Scientist: The target is the archaeal signal recognition particle 19 kDa protein: MGHGDDMVIWLANIDAARSRSEGRKLAKGVSLKGPQLKELSKAAHNIGLQSQRESEKKYPKDRANTDAPLDGRITVTKKYSKSKTLKLLADEVRRLRKEKSDQ

The starting antibody Fv, numbered sequentially along each chain, is: VH: QVQLQQSGSEMARPGASVKLPCKASGDTFTRATIHWVKQRHGHGPEWIGNIYVLAENTNYAEKFKNKVTLTVDRSSRTVYMHLSRLTSEDSAVYYCTRLGGWSGFVYWGQGTSLTVSS VL: DILMTQTPLSLPVSLGDQASISCRSSQNLLNSNYYTDFEWYLQRPGQSPKLLIYKVSDRASGVPDRFSGSGSGTDFTLKISRVEAEDLGIYYCFQELGFILTFGGGTKLEIK

Structure prediction before any mutation:
Amino acid sequence: MGHGDDMVIWLANIDAARSRSEGRKLAKGVSLKGPQLKELSKAAHNIGLQSQRESEKKYPKDRANTDAPLDGRITVTKKYSKSKTLKLLADEVRRLRKEKSDQ
Amino acid sequence: QVQLQQSGSEMARPGASVKLPCKASGDTFTRATIHWVKQRHGHGPEWIGNIYVLAENTNYAEKFKNKVTLTVDRSSRTVYMHLSRLTSEDSAVYYCTRLGGWSGFVYWGQGTSLTVSS
Amino acid sequence: DILMTQTPLSLPVSLGDQASISCRSSQNLLNSNYYTDFEWYLQRPGQSPKLLIYKVSDRASGVPDRFSGSGSGTDFTLKISRVEAEDLGIYYCFQELGFILTFGGGTKLEIK
């Protein structure tokens, strides 16, 4: 749980399937198809950001919609602007996806 | 292929500072996070900290926060570990290492043996 | 910090024996439904550590199948089904769950 020196990154913020009004905060062409907390958390770790998973949290704009899925979020150490952090995380997730891991 | 090249031996006197290089090869250096590990003779390894090359952000174990500074020289593809105010307890082998993405530390330097003595 | 405690400290064997090395963490390392960030390394004399096992049980590239890892929660085991001379050295467990990464104290595998 972050406080003061942390920022919140929602899966919705980097999800290519969401519109910006639905929470996407990164350009669609550099966003991720079907982002998952596992890869987002690993990406944060790999680029030196301390993170904590909060998988059961619902994105704020979705809270009144009982049919909206639980997206989850991580909190990460605030080292950069949110837009730069999202770009770095998305870039690292793409690198992880190119590794053919049988996990 | 990723390779990490370190100096073999370094000597220093108590109270001095030293700068240990870790030179990386490969096209992905800019996106690399280089980790450092201390190993005293007869002891297990200790994680010191890391540096993410692209953004130059650093993280340190609390024990090393006031002892170690990590920096990067992108033109030479080298990360440096600066150790200050050396004592005999700093005598150790120092490794640089890098994660394999989903796996653990796959890529290791050969280690630098630092001796601090009068 | 997460303390990693290995047993035994020294494990004398004959070549061809089965060997078993244990590691216990001070905290549960299962932090998600997806994987546990737990690894085994071998350090042969005069060499850097070499990754053997990651994610509890996955063998790293080039690691023979006589090495197997298992465990969950706080208790983890490395087994070697038939010890060969190249397997001698010190084995370390390692965790990546916390922000501060920690190794175990080591288990020396050596000839009787």

All structures and outcomes here are computed predictions, not measurements.

Do VH Asn57 to Asp and VL Phe99 to Leu help or hurt?

Colleague: They hurt predicted binding. VH Asn57 hydrogen-bonds to target Tyr80 and the backbone of Ile47 and Gly48. Asp trades those bonds for a salt bridge with target Lys79, while VL Leu99 extends its packing from target Gln50 to Gly48 and Leu49. Losing the amide's hydrogen-bond donor may be the cost, though neither change is tested alone.

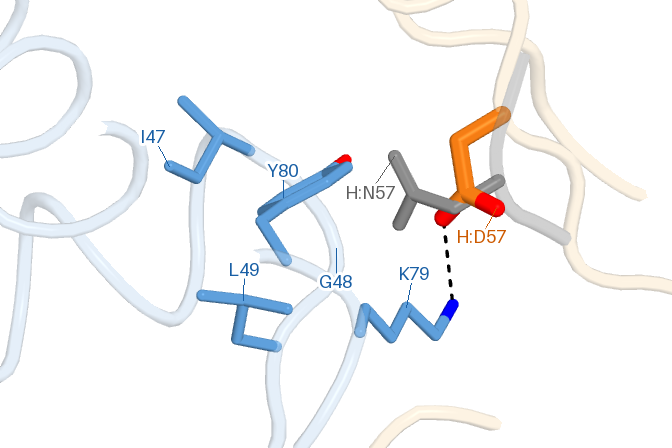
VH Asn57 to Asp near target Ile47, Gly48, Lys79 and Tyr80, with the old side chain gray, the new orange and the target blue. Dashes in these pictures mark polar contacts in a single prediction; the text follows the consensus of the predictions, so the two can differ.

Scientist: Weaker or stronger: the binder with VH Tyr52 to Trp, VH Trp102 to His and VL Ser32 to Asp?

Colleague: Much weaker, by prediction. In the baseline, VH Tyr52 rests on target Ile47, VL Ser32 bonds to target Arg53, and VH Trp102 spans target Lys38, Glu39, Lys42 and Leu96. Histidine may be too small to cover that surface, but the mutant cannot be placed reliably, so its contacts are unknown.

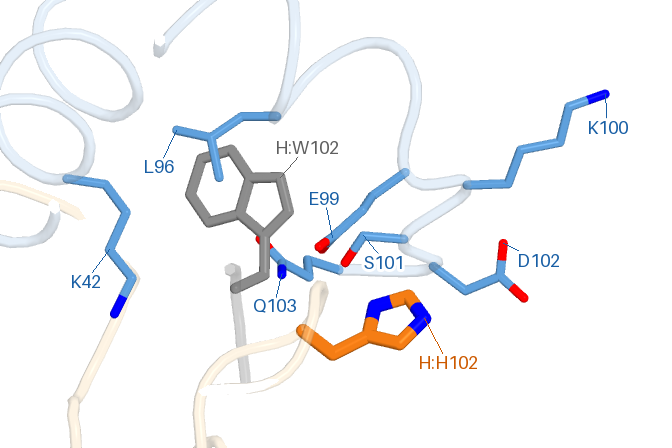
VH Trp102 to His, overlaid on the baseline pose near target Lys42, Leu96 and Glu99.

Scientist: Does VH Thr58 to Glu compromise recognition of the target?

Colleague: No, predicted recognition is about the same. The backbone hydrogen bond to target Lys79 goes, and Glu only grazes that lysine. An opposite charge nearby does not guarantee a salt bridge.

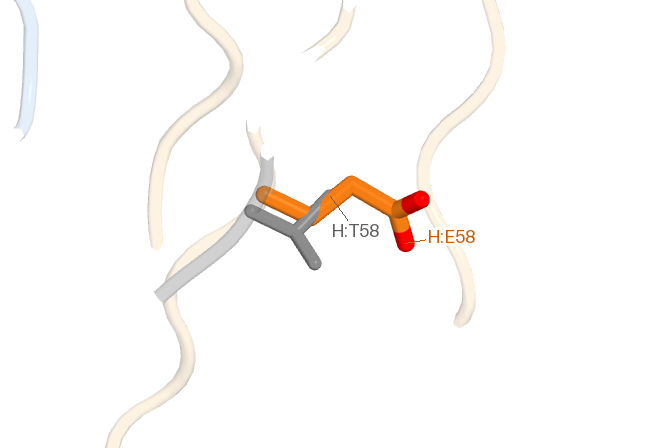
VH Thr58 to Glu, with no target residue close enough to draw.

Scientist: Is the VL Tyr35 to Arg mutant better, worse or the same as the baseline?

Colleague: About the same in predicted binding. Tyr lies against target Lys38, whereas Arg lies against target Lys42, which also gains a bond to the VH Gly101 backbone. These contacts may offset the repulsion between two positive charges.

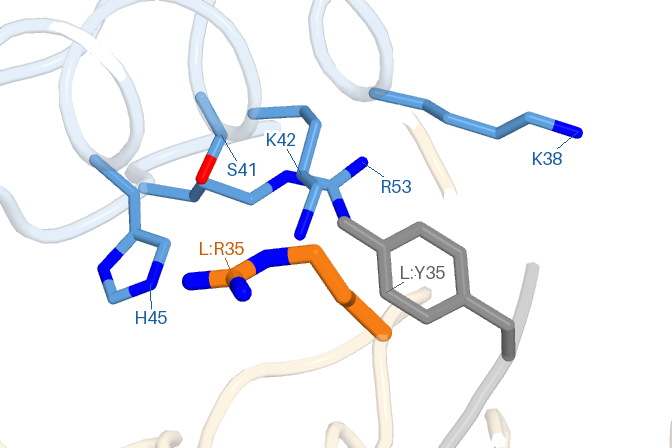
VL Tyr35 to Arg near target Lys38 and Lys42.

Scientist: Is complex formation favoured or disfavoured by VH Ala55 to Val, VH Ser103 to Trp and VL Lys55 to Tyr?

Colleague: Neither, in the prediction. VH Val55 keeps target Tyr80 and adds Leu88, VH Trp103 reaches target Glu99 and Gln103, and VL Tyr55 removes a positive charge near target Lys38. VH Asn57 switches its hydrogen bond from target Tyr80 to Lys79. The contacts do not explain why the apparent gains bring no benefit.

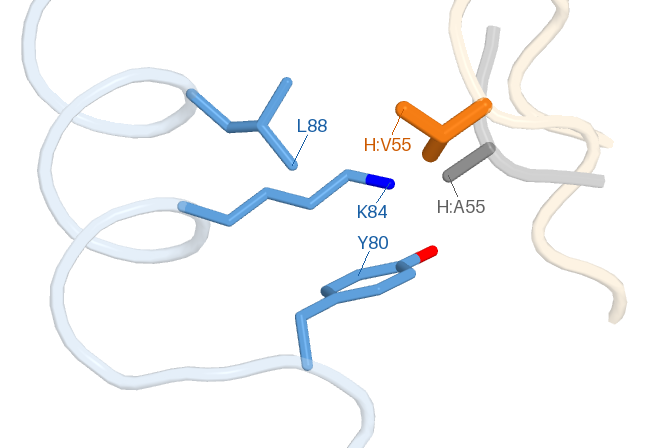
VH Ala55 to Val near target Tyr80, Lys84 and Leu88.

Scientist: Does VH Tyr52 to Trp alone help or hurt?

Colleague: It is predicted to hurt. Trp keeps target Ile47 and adds Leu88, but VH Trp102 loses its backbone bond to target Glu99, and VH Asn57 again swaps target Tyr80 for Lys79. The larger ring may gain local packing by nudging the rest of the interface out of place.

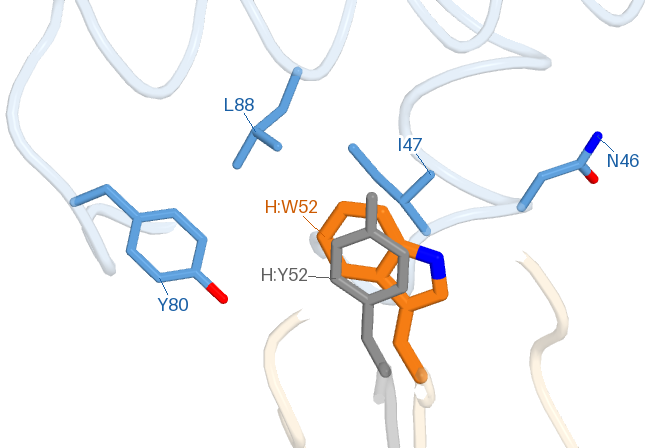
VH Tyr52 to Trp near target Ile47, Tyr80 and Leu88.

Scientist: Weaker or stronger: VH Tyr52 to Ile with VL Ser32 to Arg and VL Asp58 to Tyr?

Colleague: Predicted binding is far weaker, and no dependable arrangement emerges. Ile removes the ring that lies on target Ile47, and Arg puts a positive charge where VL Ser32 bonds to target Arg53. Either could matter, while VL Asp58 has no consistent contact to lose. The cause remains unresolved.

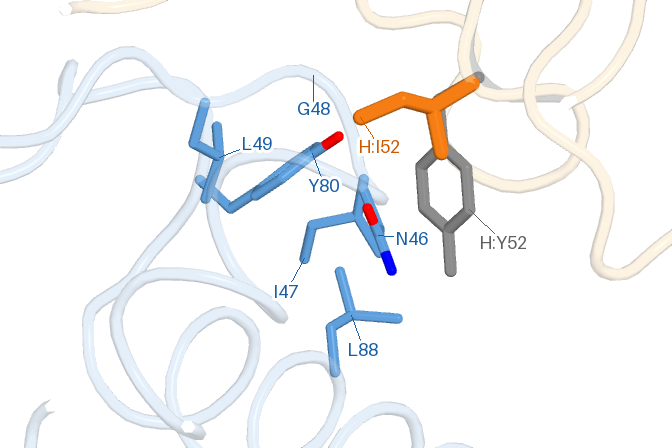
VH Tyr52 to Ile, overlaid on the baseline pose near target Ile47 and Leu88.

Scientist: Does VH Gly100 to Ser compromise recognition?

Colleague: No, modelled recognition is essentially unaffected. Gly only brushes target Glu99, whereas Ser hydrogen-bonds to it, and VL Asp37 gains a salt bridge with target Lys42. Polar groups give up water to pair, which may cancel the benefit.

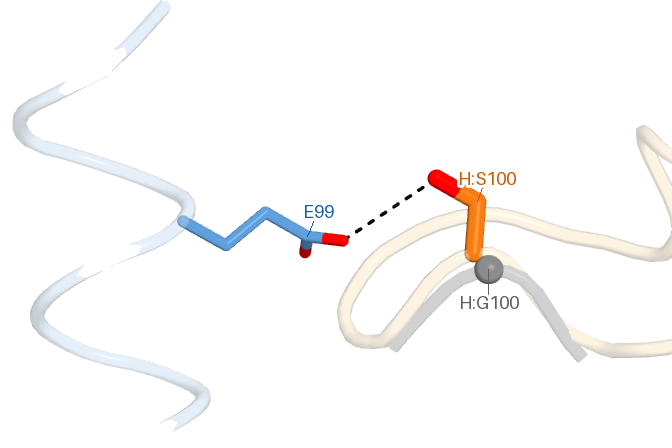
VH Gly100 to Ser beside target Glu99.

Scientist: Is VL Tyr35 to Phe better, worse or the same for binding?

Colleague: Much the same, as predicted here. Both rings lie against target Lys38, suggesting that the hydroxyl adds little in this setting. The starting design remains the baseline.

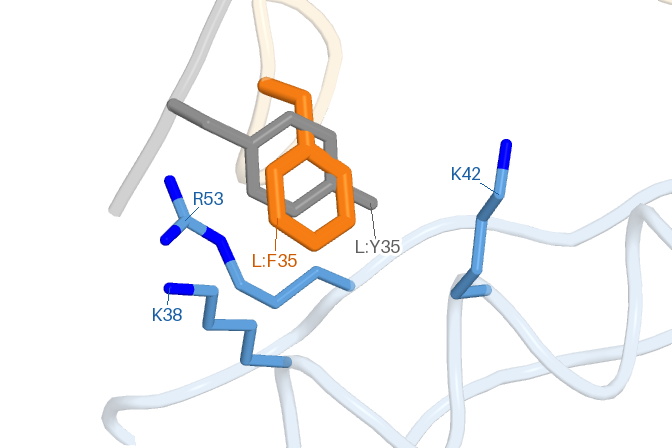
VL Tyr35 to Phe near target Lys38, Lys42 and Arg53.

Scientist: Is complex formation favoured or disfavoured by VH Asn50 to Tyr?

Colleague: Disfavoured, the prediction says. Asn has no lasting target contact, and Tyr hardly reaches target Gly48. Despite some new contacts elsewhere, VH Asn59 loses its bond to the target Gly48 backbone, and VH Asn57 switches from target Tyr80 to Lys79. The added bulk probably disturbs its neighbours.

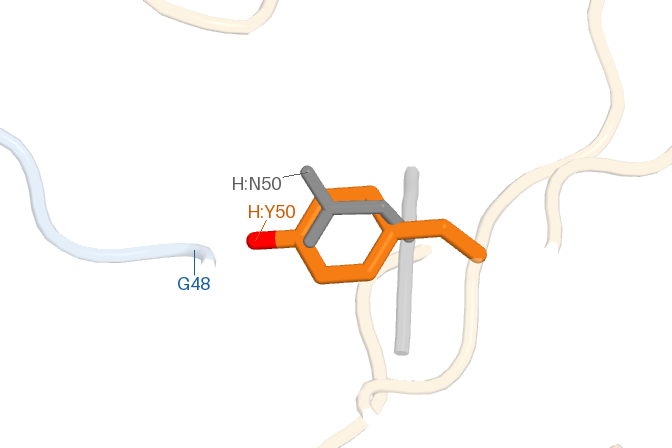
VH Asn50 to Tyr beside target Gly48.

Scientist: Do VH Ala55 to Val, VL Tyr34 to Gly and VL Phe99 to Leu help or hurt?

Colleague: They help predicted binding, and all three enter the baseline. VH Val55 adds hydrophobic contact with target Leu88. VL Leu99 fits along target Gly48, Leu49 and Gln50, where Phe meets only Gln50. VL Gly34 sheds a ring that scarcely meets the target, and nearby VL Ser32 gains a bond to the target Arg53 backbone. Val and Leu each appear in earlier mutants that bring no gain, so the benefit may come from glycine relaxing its loop or from the combination.

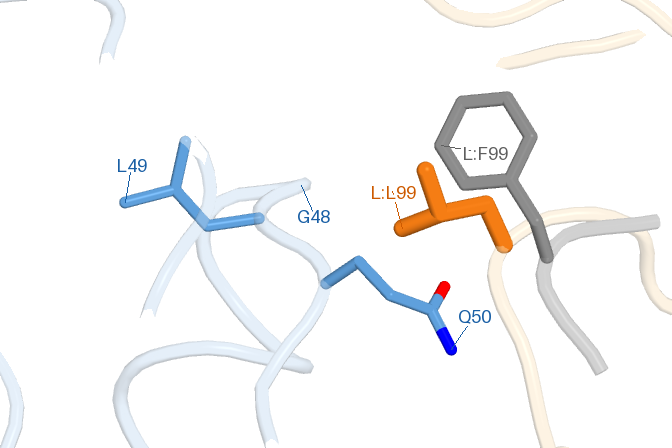
VL Phe99 to Leu near target Gly48, Leu49 and Gln50, with the old binder overlaid on the new pose.

Scientist: Weaker or stronger: the binder with VH Gly101 to Tyr and VL Tyr35 to Asn?

Colleague: Far weaker, as modelled. VH Tyr101 reaches target Leu96, Glu99 and Lys100 but gives up glycine's backbone bond to target Asn46, and VH Trp102 and Ser103 lose their bonds to target Glu99. VL Asn35 loses the ring's packing against target Lys38 and Lys42, and the VL Asp37 salt bridge goes too. A displaced VH loop and a missing VL ring could both contribute.

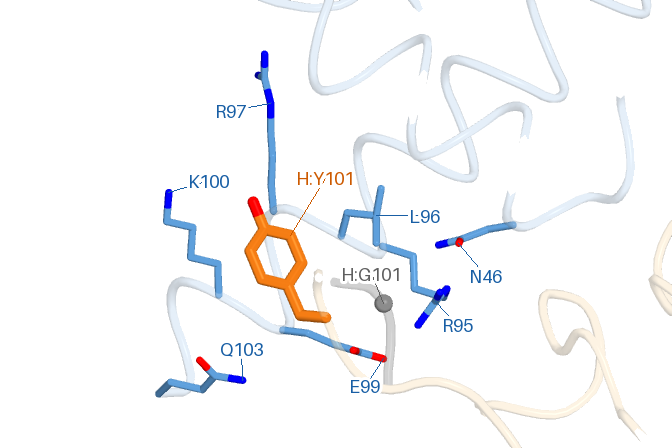
VH Gly101 to Tyr near target Asn46, Leu96, Glu99 and Lys100.

Scientist: Do VH Thr33 to Val, VH Val55 to Leu and VL Asn33 to Thr compromise recognition?

Colleague: Yes, predicted recognition suffers badly. Val lacks the hydroxyl with which VH Thr33 presumably bonds to the target Asn46 backbone. VH Leu55 might crowd target Tyr80 and Leu88, and VL Thr33 might fit target Ser41 and Arg53 less well than Asn. Without a trustworthy structure for the mutant, these remain guesses.

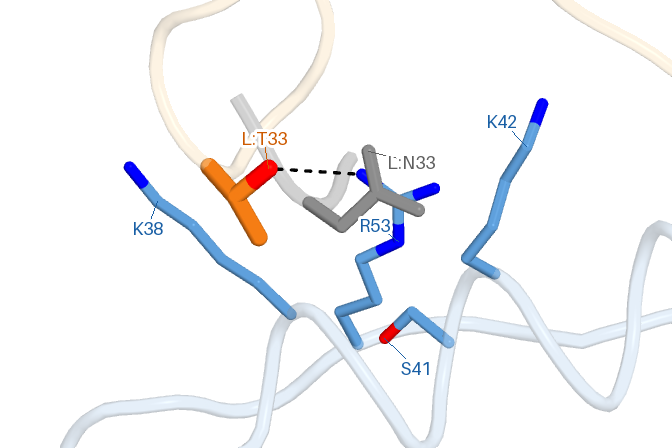
VL Asn33 to Thr near target Ser41 and Arg53.

Scientist: Is VL Leu101 to Tyr better, worse or the same as the baseline?

Colleague: Better in predicted binding, so it is carried forward. Leu only skims target His45 in the baseline, while Tyr packs against it. An aromatic ring likely offers the histidine a broader surface. The gain comes even though VL Glu96 loses its salt bridge with target Lys42.

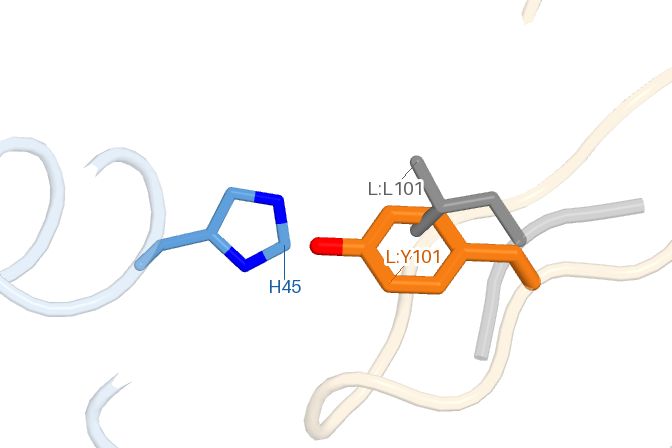
VL Leu101 to Tyr beside target His45.

Scientist: Is complex formation favoured or disfavoured by VH Arg31 to Asn, VH Thr33 to Ser and VL Tyr101 to Phe?

Colleague: Neither, by prediction, so the baseline stands. VH Ser33 preserves the bond to the target Asn46 backbone, and VL Phe101 keeps a ring on target His45. VH Asn31 loses the salt bridge with target Asp91, which is either dispensable or offset, perhaps by new bonds from the VH backbone to target Lys79 and Glu99.

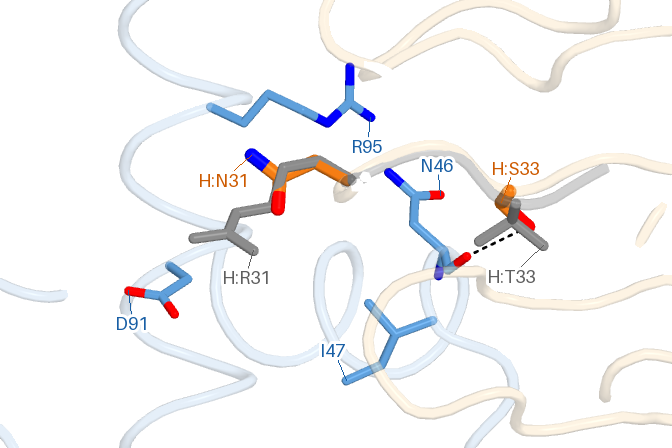
VH Arg31 to Asn and VH Thr33 to Ser near target Asn46, Asp91 and Arg95.

Scientist: Do VH Val55 to Tyr and VH Trp102 to Asp help or hurt?

Colleague: They hurt predicted binding severely. VH Trp102 covers target Lys38, Glu39, Lys42, Leu96 and Lys100. Asp might suit the lysines' charge, but it cannot replace a broad ring against their hydrocarbon stems. VH Tyr55 may also be too large beside target Tyr80 and Leu88. The mutant's placement is too uncertain to check either idea.

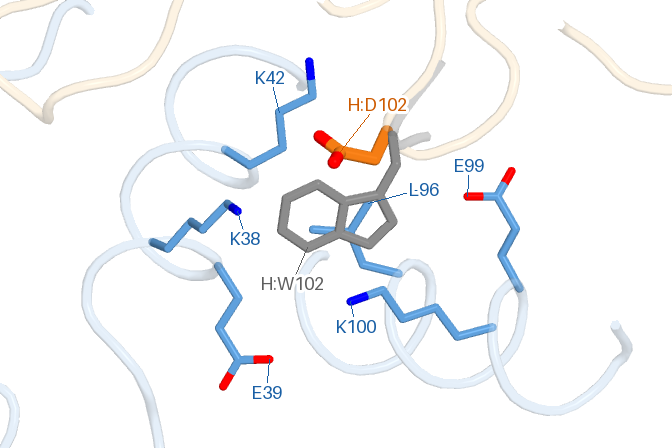
VH Trp102 to Asp, overlaid on the baseline pose near target Lys38, Lys42 and Leu96.

Scientist: Weaker or stronger: the binder with VH Thr28 to Asp and VL Asn33 to His?

Colleague: Stronger, by prediction, and both join the baseline. VL Asn33 contacts target Lys38, Ser41 and Arg53. His settles against target Ser41, Ser51, Gln52, Arg53 and Ile74, bonding to both the side chain and backbone of Ser51. VL Tyr35 gains bonds to target Ser41 and the Lys42 backbone, although VH Asn57 and Asn59 let go of target Gly48. VH position 28 makes no regular contact either way, so histidine's polar ring is the likelier cause, though it is not isolated.

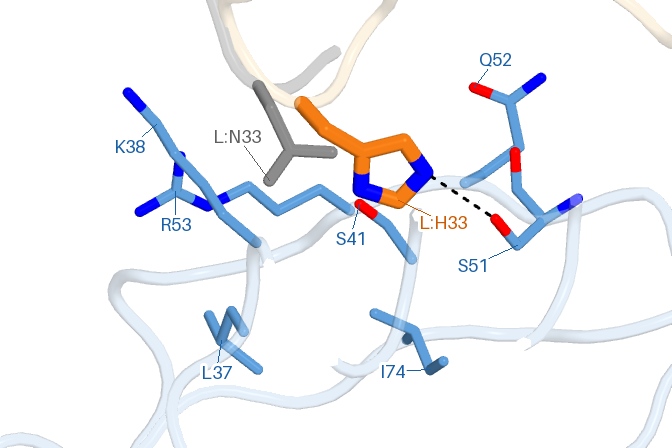
VL Asn33 to His near target Ser41, Ser51, Gln52, Arg53 and Ile74.

Scientist: Do VH Gly100 to Tyr, VL His33 to Asn and VL Asp37 to Phe compromise recognition?

Colleague: Yes, modelled recognition is far poorer. VL Asn33 retains target Ser41 and Arg53 but loses Ser51, Gln52 and Ile74. VL Phe37 replaces a salt bridge to target Lys42 with packing alone. VH Tyr100 leans on target Glu99 in place of glycine's backbone bond to target Arg95. Any of these losses could contribute.

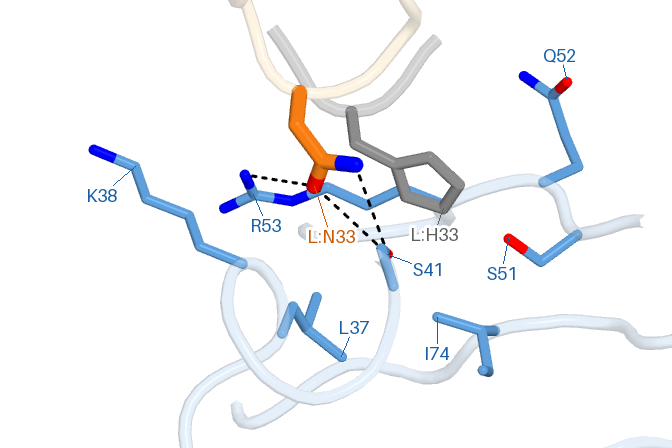
VL His33 to Asn near target Ser41, Ser51, Arg53 and Ile74.

Scientist: Which design is best overall?

Colleague: The one carrying VH Thr28 to Asp and Ala55 to Val, with VL Asn33 to His, Tyr34 to Gly, Phe99 to Leu and Leu101 to Tyr. It is predicted to bind far better than the start, with a confidently modelled interface.

Its sequence is: VH: QVQLQQSGSEMARPGASVKLPCKASGDDFTRATIHWVKQRHGHGPEWIGNIYVLVENTNYAEKFKNKVTLTVDRSSRTVYMHLSRLTSEDSAVYYCTRLGGWSGFVYWGQGTSLTVSS VL: DILMTQTPLSLPVSLGDQASISCRSSQNLLNSHGYTDFEWYLQRPGQSPKLLIYKVSDRASGVPDRFSGSGSGTDFTLKISRVEAEDLGIYYCFQELGLIYTFGGGTKLEIK

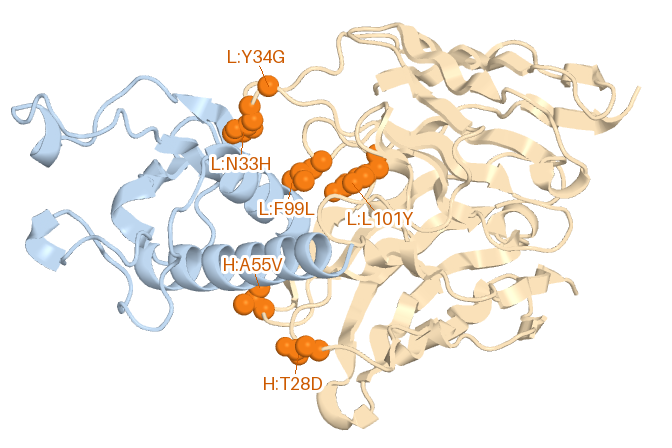
The final complex, with the target pale blue, the binder pale orange and side chains that differ from the start as orange spheres.

Scientist: What does this target want from a binder?

Colleague: The predictions favour rings in particular places: VH Trp102 across target Lys38, Lys42 and Leu96, VH Tyr52 on target Ile47, VL His33 against the strand around target Ser51, and an aromatic at VL 101 on target His45. Only the last is supported by a gain from a single change. Modest aliphatic side chains, VH Val55 and VL Leu99, suit target Leu88 and the Gly48 to Gln50 loop respectively, at least alongside VL Gly34.

Around these, the favoured design has a small hydroxyl side chain at VH 33 and an amide at VH 57 for the target's backbone, with acidic VL Asp37 and Glu96 facing target Lys42.

The predictions argue against extra bulk at VH 50 and 52. Less certainly, because those changes come in groups, they also argue against shrinking VH Trp102 or putting large rings in place of VH Gly100 and Gly101. Added contacts alone do not ensure better predicted binding, so each needs weighing against what it displaces.